# Substitutions in a nanobody directed at Aspergillus thioredoxin

Target, thioredoxin from Aspergillus: MAYSLPLDITDRFLCVTSKSEFDTLIESSKVVIIFCTAEWCGPCKAMDPLFYEHAAEYKERSDSMKFVKVDTDDVPELAQELGIRSIPAFLVFENGEKVDSAANPAALKQLVDWAAGQLE

Starting nanobody, numbered sequentially along its chain: EVQLQASGGGLVQAGGSLRLSCAASGRSVSALTTAWFRQAPGKEREFVTAIASYRGRTSYTDSVKGRFTISRDNAKNTVYLEMNSLKPEDTAVYYCATEDKRYNPALNVYEIYTYWGQGTQVTVSS

Co-folded model of the target and the binder:
């Protein structure tokens, strides 16, 4: 098998571990796509390959479009602030503001495609 | 349905200690992520600390690190917040809250249910 997921790709998707780290990220990036997850969540883990695939597709735009994970057990104050009612959940921030959300593979693709369009 | 009883607040001099309790019923605390929040008069409610259901991982806001310790006693179904080296800035109403994440097989997601306890007043005199 030539590839399932490169080990190096996990460095590009560092988990946000604090509210302050999250705030810095959304202020410094034009687009941030956030995957709300938990280490024990089977349905969340099933989404990992798809999320990484989208991130890899836009690797060359990583200065302006970021893909990050938030573990809802590690940053529960952020999950509450963002109104996360279920996991897996995906949020997009544009210029520091939450502009959309998704909860399934098709909606995630639409969200990513839209976000990439904002970079042009 | 989860019910939470917070207790242990009081008046203490700066440098002193208090232990808050958050007793749960309706669910085992081992299945819940439990957090403490606090709200001082005229300020927004702020996060203090949490203990996750999974592996008991803890997190703390920067201002309380090294002074506060969260712990869980499964036998008493209670989460504790031990507060040491208290400062006047720690004066607030303290609330415990829990997240109960339940699997929904029809949607293949975990739904998040949040429950809040009544507040307990902590006052730290200078």

All structures and binding effects are computed predictions, and experiments might show otherwise.

## E99Y

Glu99, in the binder's CDR3, only grazed target Thr72 and Pro76. Replacing it with tyrosine was predicted to strengthen binding. Tyr99 lay against target Pro76 and Gln80 and hydrogen-bonded to the latter, although binder Trp116 lost its contact with Gln80. A broad ring probably covered this helical surface better than a carboxylate did. The substitution was carried forward.

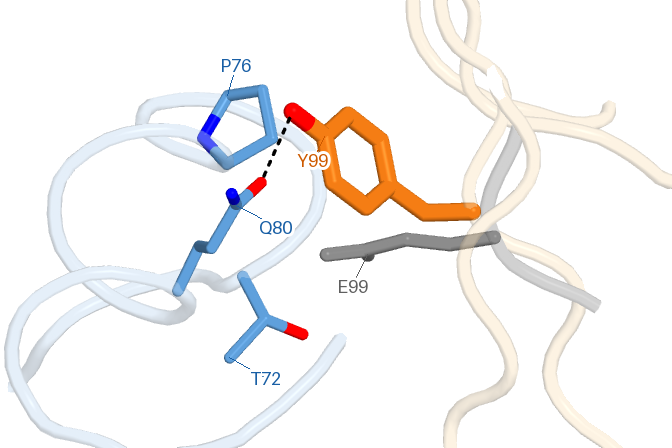
E99Y beside target Thr72, Pro76 and Gln80, with the old side chain gray, the new one orange and target residues blue. Here and below, any dashes link polar atoms that lie close in one sampled model; the text follows the consensus of the predictions, so the two can differ.

## Y99Q+N108M+V109L

Three CDR3 residues changed together: Tyr99, which met target Pro76 and Gln80, Asn108, which touched Pro43, and Val109, which touched Ser86. The variant was predicted to weaken binding greatly. It had no reliable pose, so neither contacts nor any single substitution could explain the loss.

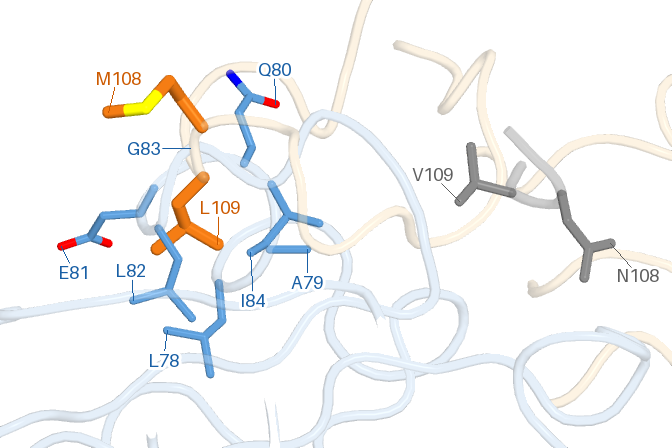
V109L and N108M, laid onto the earlier design's pose, with target Leu78 through Ile84.

## A52S

In the binder's CDR2, Ala52 rested against target Asp73. Serine here was predicted to strengthen binding. Ser52 kept the same contact, leaving the gain unexplained, though a small polar group may suit an acidic neighbor. It joined Tyr99 in the best design so far.

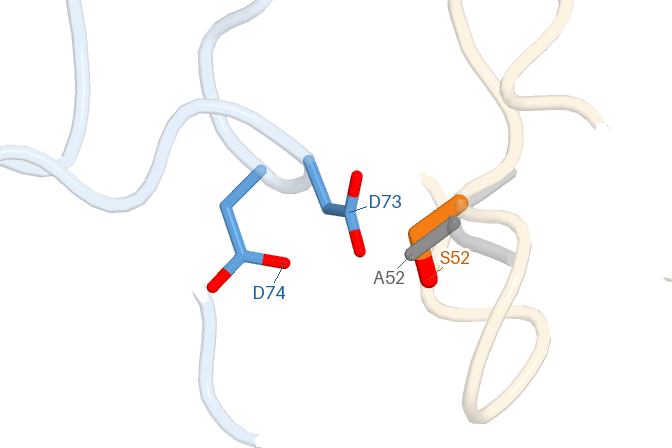
A52S with target Asp73 and Asp74.

## S59K+Y99E+E111P

Binder Ser59 in CDR2 brushed target Asp74, Tyr99 engaged Pro76 and Gln80, and Glu111 in CDR3 skimmed Arg85 and Ser86. Changing all three was predicted to weaken binding sharply, and no dependable pose emerged. Losing the ring or constraining the loop with proline could each have contributed.

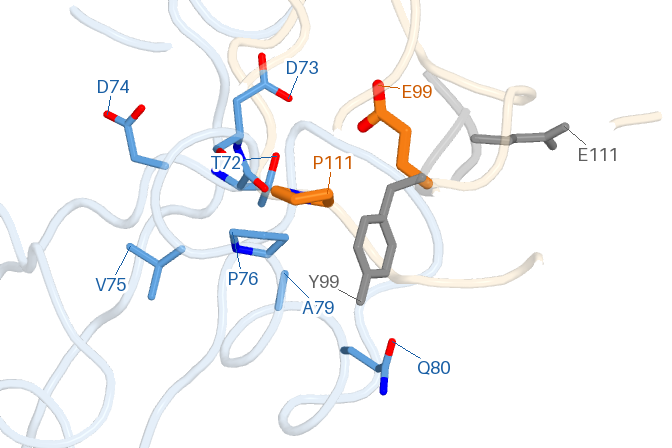
Y99E and E111P, laid onto the earlier design's pose, with target Thr72 through Pro76, Ala79 and Gln80.

## V109R

Binder Val109 sat against target Ser86. With arginine in its place, predicted binding was essentially unchanged. Arg109 hydrogen-bonded to Ser86 and to the backbone of target Pro88 and Ala103, while binder Lys101 lost contact with Ile87. The new bonds may only have repaid the cost of immobilizing a long, hydrated side chain, and valine stayed.

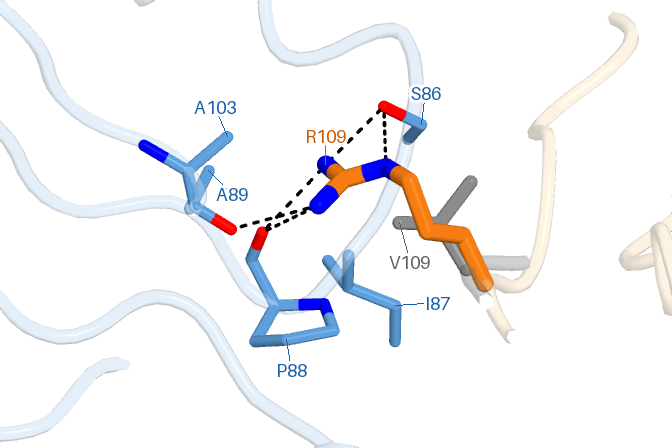
V109R with target Ser86, Ile87, Pro88, Ala89 and Ala103.

## S53Y+Y54E+K101A

In the binder's CDR2, Ser53 hydrogen-bonded to target Asp73, and Tyr54 lay against Glu39 and Trp40. Lys101 in CDR3 touched Trp40 and Ile87, hydrogen-bonded to Thr72 and formed a salt bridge with Asp73. Substituting all three was predicted to weaken binding severely. Each new residue touched Trp40, but their other contacts were gone. Lost polar bonds and a negative charge near an acidic patch were plausible, inseparable causes.

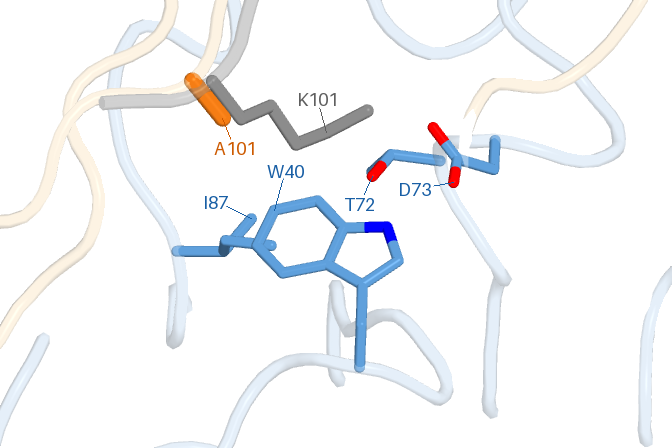
K101A with target Trp40, Thr72, Asp73 and Ile87.

## A50R

Ala50 of the binder's CDR2 sat against target Pro76. Arginine was predicted to weaken binding substantially. Arg50 gained a salt bridge and a hydrogen bond with target Asp74, but binder Tyr99 no longer lay against Gln80, and Lys101 lost its hydrogen bond to Thr72 and its contact with Ile87. The bulky side chain probably disturbed its neighbors.

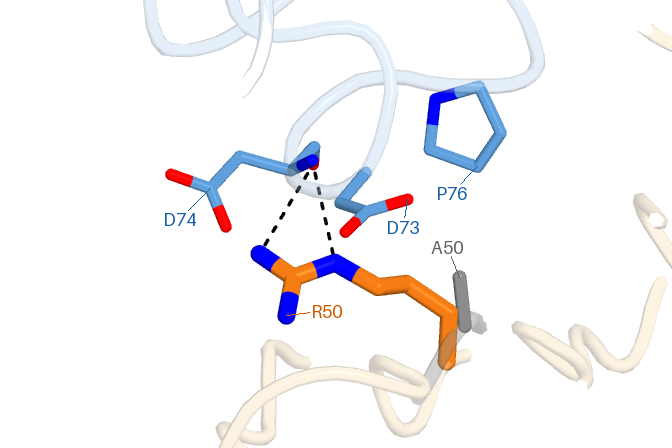
A50R with target Asp73, Asp74 and Pro76.

## T33F+S52T+Y110F

Binder Thr33 in CDR1 hydrogen-bonded to target Asp73 and touched Pro76, while Ser52 adjoined Asp73. Tyr110 in CDR3 covered target Trp40, Cys41 and Pro43 and paired with Ile87 through the backbone. A large weakening of binding was predicted for the triple substitution. The pose was too uncertain to assign a cause, though crowding near Asp73 was possible.

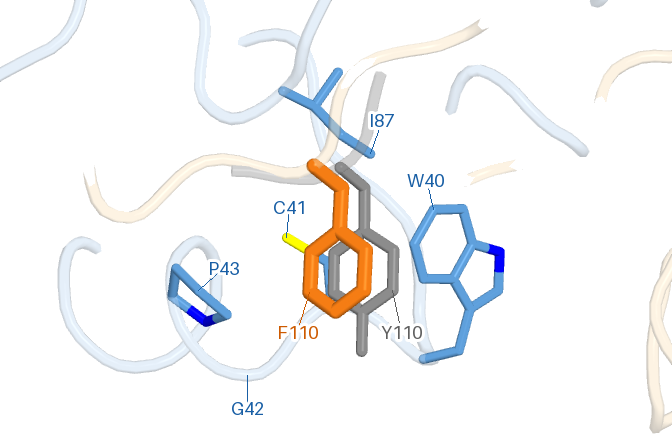
Y110F with target Trp40, Cys41, Gly42, Pro43 and Ile87.

## S53K

This variant replaced binder Ser53, a hydrogen-bond partner of target Asp73, with lysine. Predicted binding hardly moved. Lys53 leaned against target Trp40 instead, and binder Arg55 lost its salt bridge to Glu39. Gains and losses apparently balanced, and serine was retained.

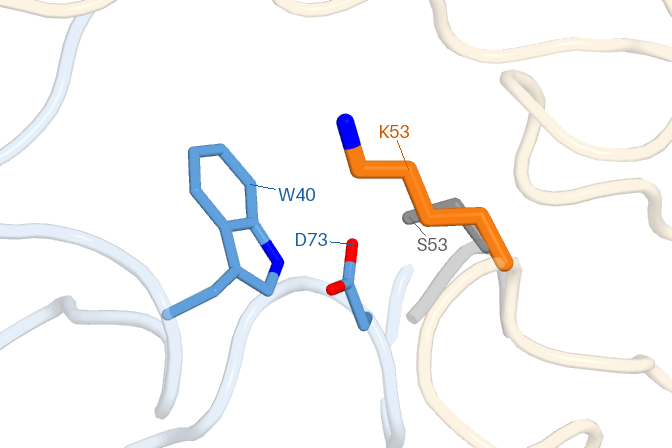
S53K with target Trp40 and Asp73.

## S59G

Binder Ser59 made only glancing contact with target Asp74. Glycine was predicted to leave binding much as it was. Gly59 had no persistent target contact, suggesting that the serine contributed little, and the substitution was not adopted.

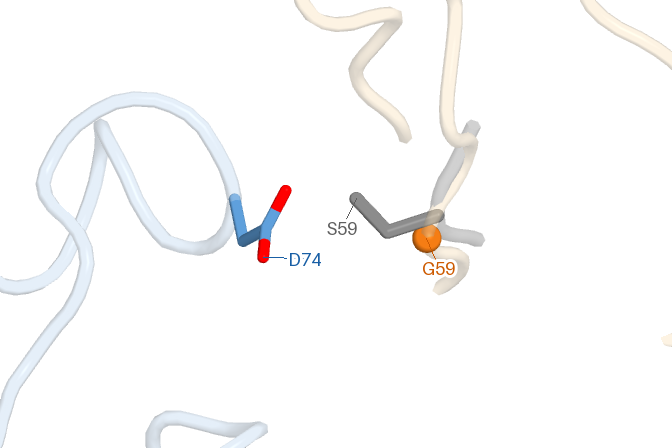
S59G with target Asp74.

## V109K

Binder Val109, next to target Ser86, was changed to lysine. No appreciable effect on binding was predicted. Lys109 simply kept the Ser86 contact, so the position appeared to tolerate a long cation without benefiting from it. Valine again remained.

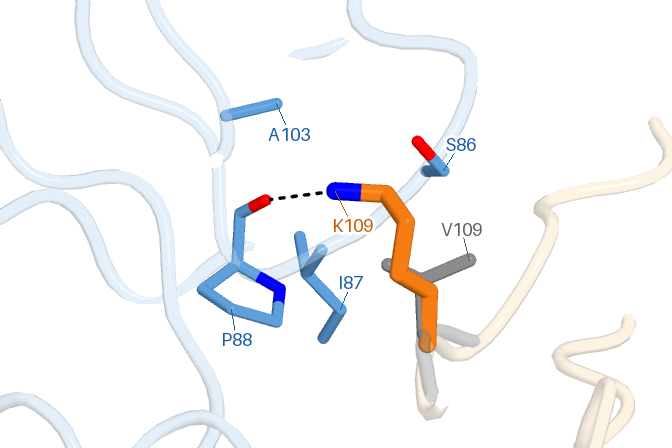
V109K with target Ser86, Ile87, Pro88 and Ala103.

## Y99E

Binder Tyr99, which covered target Pro76 and hydrogen-bonded to Gln80, was returned to glutamate. This was predicted to weaken binding greatly. Glu99 only skimmed target Thr72, Pro76, Ala79 and Gln80, probably leaving bare the surface the ring had covered. This substitution alone could have accounted for the loss in S59K+Y99E+E111P.

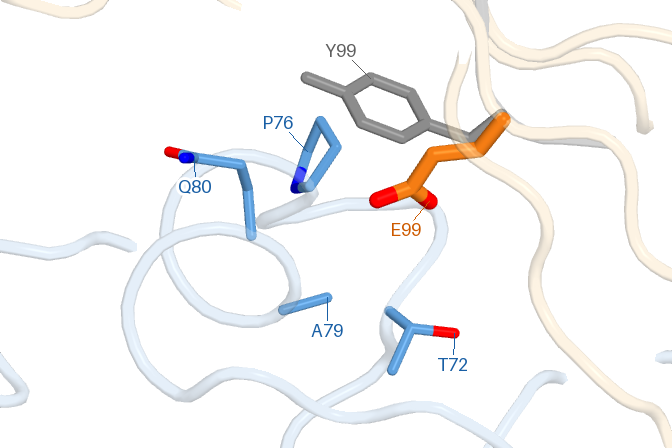
Y99E with target Thr72, Pro76, Ala79 and Gln80.

## Y99D

Aspartate next replaced the binder's Tyr99 ring at target Pro76 and Gln80. The variant was predicted to weaken binding. Asp99 scarcely reached Pro76, again pointing to lost coverage. Contacts gained elsewhere, including a salt bridge from binder Arg57 to target Asp71, may explain why it cost less than glutamate.

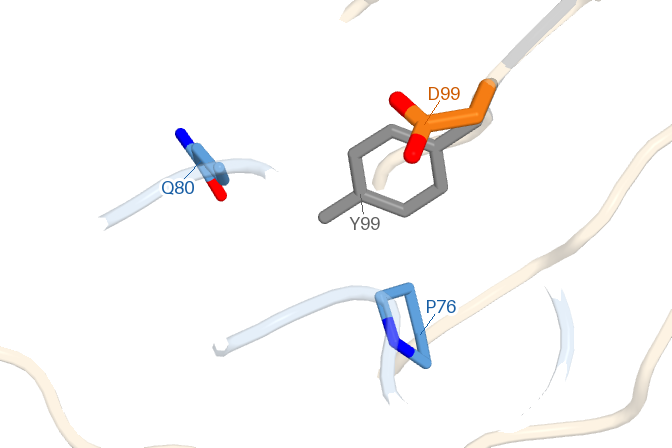
Y99D with target Pro76 and Gln80.

## Y99R

Here binder Tyr99, with its contacts to target Pro76 and Gln80, gave way to arginine. Weaker binding was predicted. Arg99 bonded instead to the target's Thr72 backbone and Asp73, and binder Lys101 lost its bonds to both residues. Arginine seemed to compete with its neighbor while abandoning the ring's site.

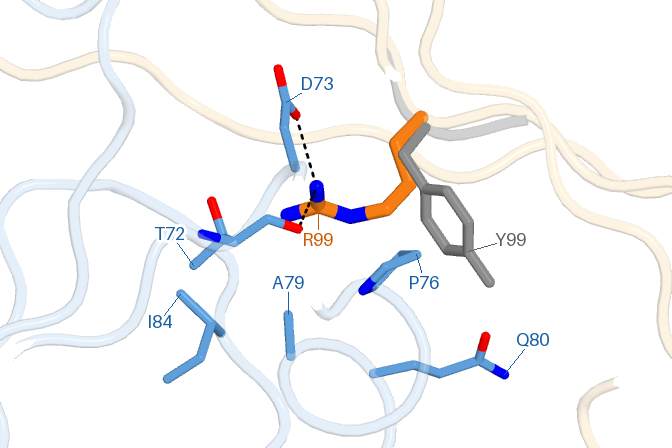
Y99R with target Thr72, Asp73, Pro76, Ala79, Gln80 and Ile84.

## S53A+R57N+Y99F

Binder Ser53 hydrogen-bonded to target Asp73, Arg57 in CDR2 formed salt bridges with Glu39 and Asp74, and Tyr99 engaged Pro76 and Gln80. Together, the substitutions left predicted binding about level. Ala53 and Asn57 made only faint contacts, whereas Phe99 still lay against Pro76 and Gln80. The ring at position 99 thus seemed more important than its hydroxyl, although no substitution was isolated. The best design so far stood.

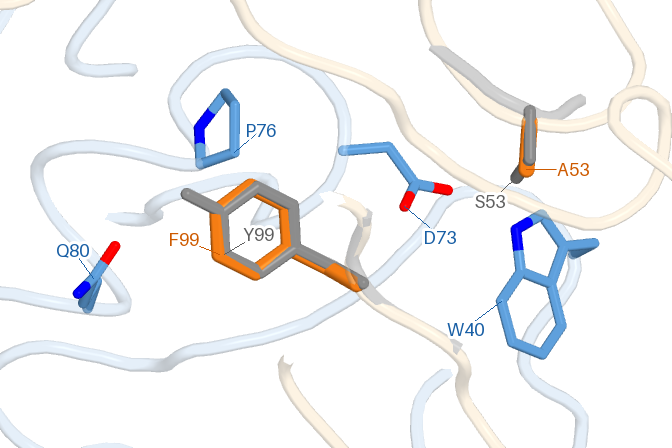
Y99F and S53A with target Trp40, Asp73, Pro76 and Gln80.

## S53K+K101Y+V109R

Binder Ser53 bonded to target Asp73, and Val109 touched Ser86. Lys101 contacted Trp40 and Ile87 and bonded to Thr72 and Asp73. The combined substitutions were predicted to strengthen binding, and all were carried forward.

Tyr101 nestled against target Trp40, Asp73 and Ile87, hydrogen-bonding to Thr72 and to the backbone of Thr72 and Asp73. Lys53 met Trp40, and Arg109 bonded to Ser86 and the backbone of Pro88 and Ala103. Because S53K and V109R had each been neutral alone, K101Y was a plausible contributor, but the gain could have required the combination.

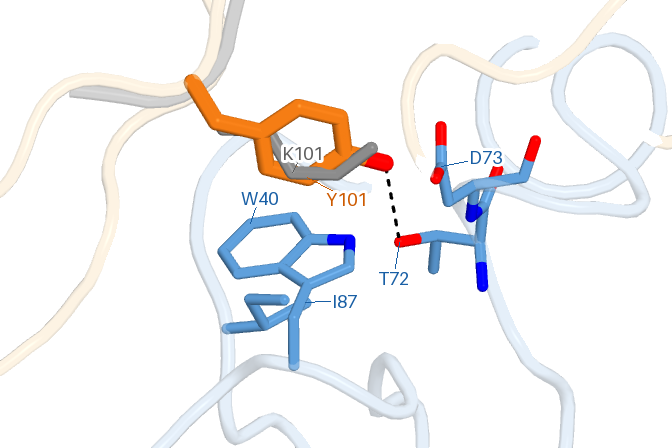
K101Y with target Trp40, Thr72, Asp73 and Ile87.

## Y101F

This substitution removed the hydroxyl of binder Tyr101, which lay against target Trp40 and Ile87 and bonded to Thr72 and Asp73. It was predicted to weaken binding. Phe101 occupied the same site without the hydrogen bonds, suggesting that this partly polar surface needed more than a ring. Tyrosine was kept.

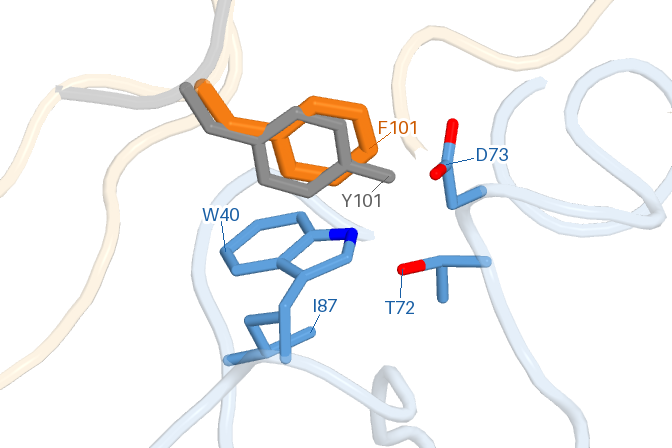
Y101F with target Trp40, Thr72, Asp73 and Ile87.

## Y54H

Binder Tyr54 lay against target Glu39 and Trp40, and its backbone hydrogen-bonded to Asp73. Histidine made no clear difference to predicted binding. His54 preserved these contacts, so a smaller ring apparently sufficed, but it was not adopted.

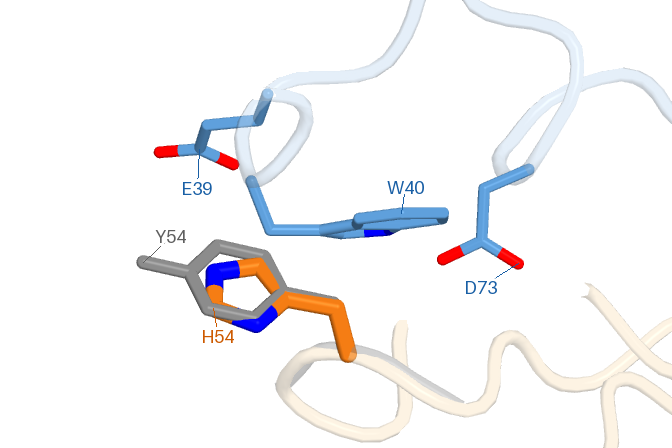
Y54H with target Glu39, Trp40 and Asp73.

## The resulting design and the target's preferences

The best design overall was A52S+S53K+E99Y+K101Y+V109R. It had a confidently modelled interface and was predicted to bind far more strongly than the starting nanobody.

Final sequence: EVQLQASGGGLVQAGGSLRLSCAASGRSVSALTTAWFRQAPGKEREFVTAISKYRGRTSYTDSVKGRFTISRDNAKNTVYLEMNSLKPEDTAVYYCATYDYRYNPALNRYEIYTYWGQGTQVTVSS

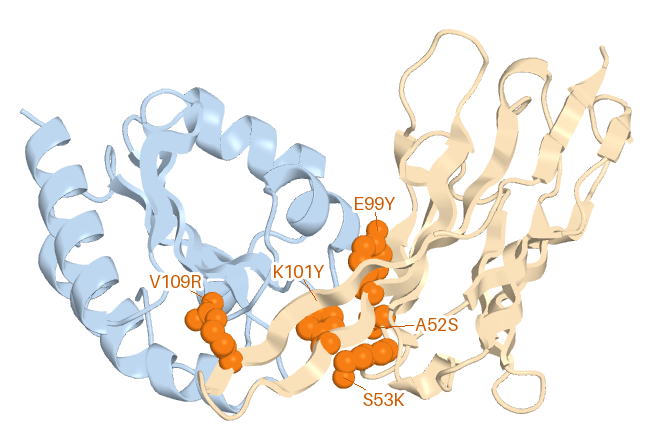
The final complex, with the target pale blue, the binder pale orange and side chains differing from the start as orange spheres.

The predictions favored an aromatic ring at binder position 99, against target Pro76 and Gln80, and a tyrosine at 101, meeting Trp40 and Ile87 while hydrogen-bonding to Thr72 and Asp73. Small residues suited position 50, beside Pro76, and position 52, where serine was preferred to alanine. Positions 53, 54, 59 and 109 tolerated the single substitutions tried.

Binder Tyr110 covered target Trp40, Cys41 and Pro43, backbone bonds joined Tyr110 and Ile112 to target Ile87 and Arg85, and framework Phe37 and Phe47 met Glu77. These contacts persisted from start to finish, though none was tested alone.

The predictions disfavored charged residues at position 99, arginine at 50 and loss of the hydroxyl at 101. Despite the target's acidic patch, a new salt bridge did not help when it came at the expense of neighboring contacts.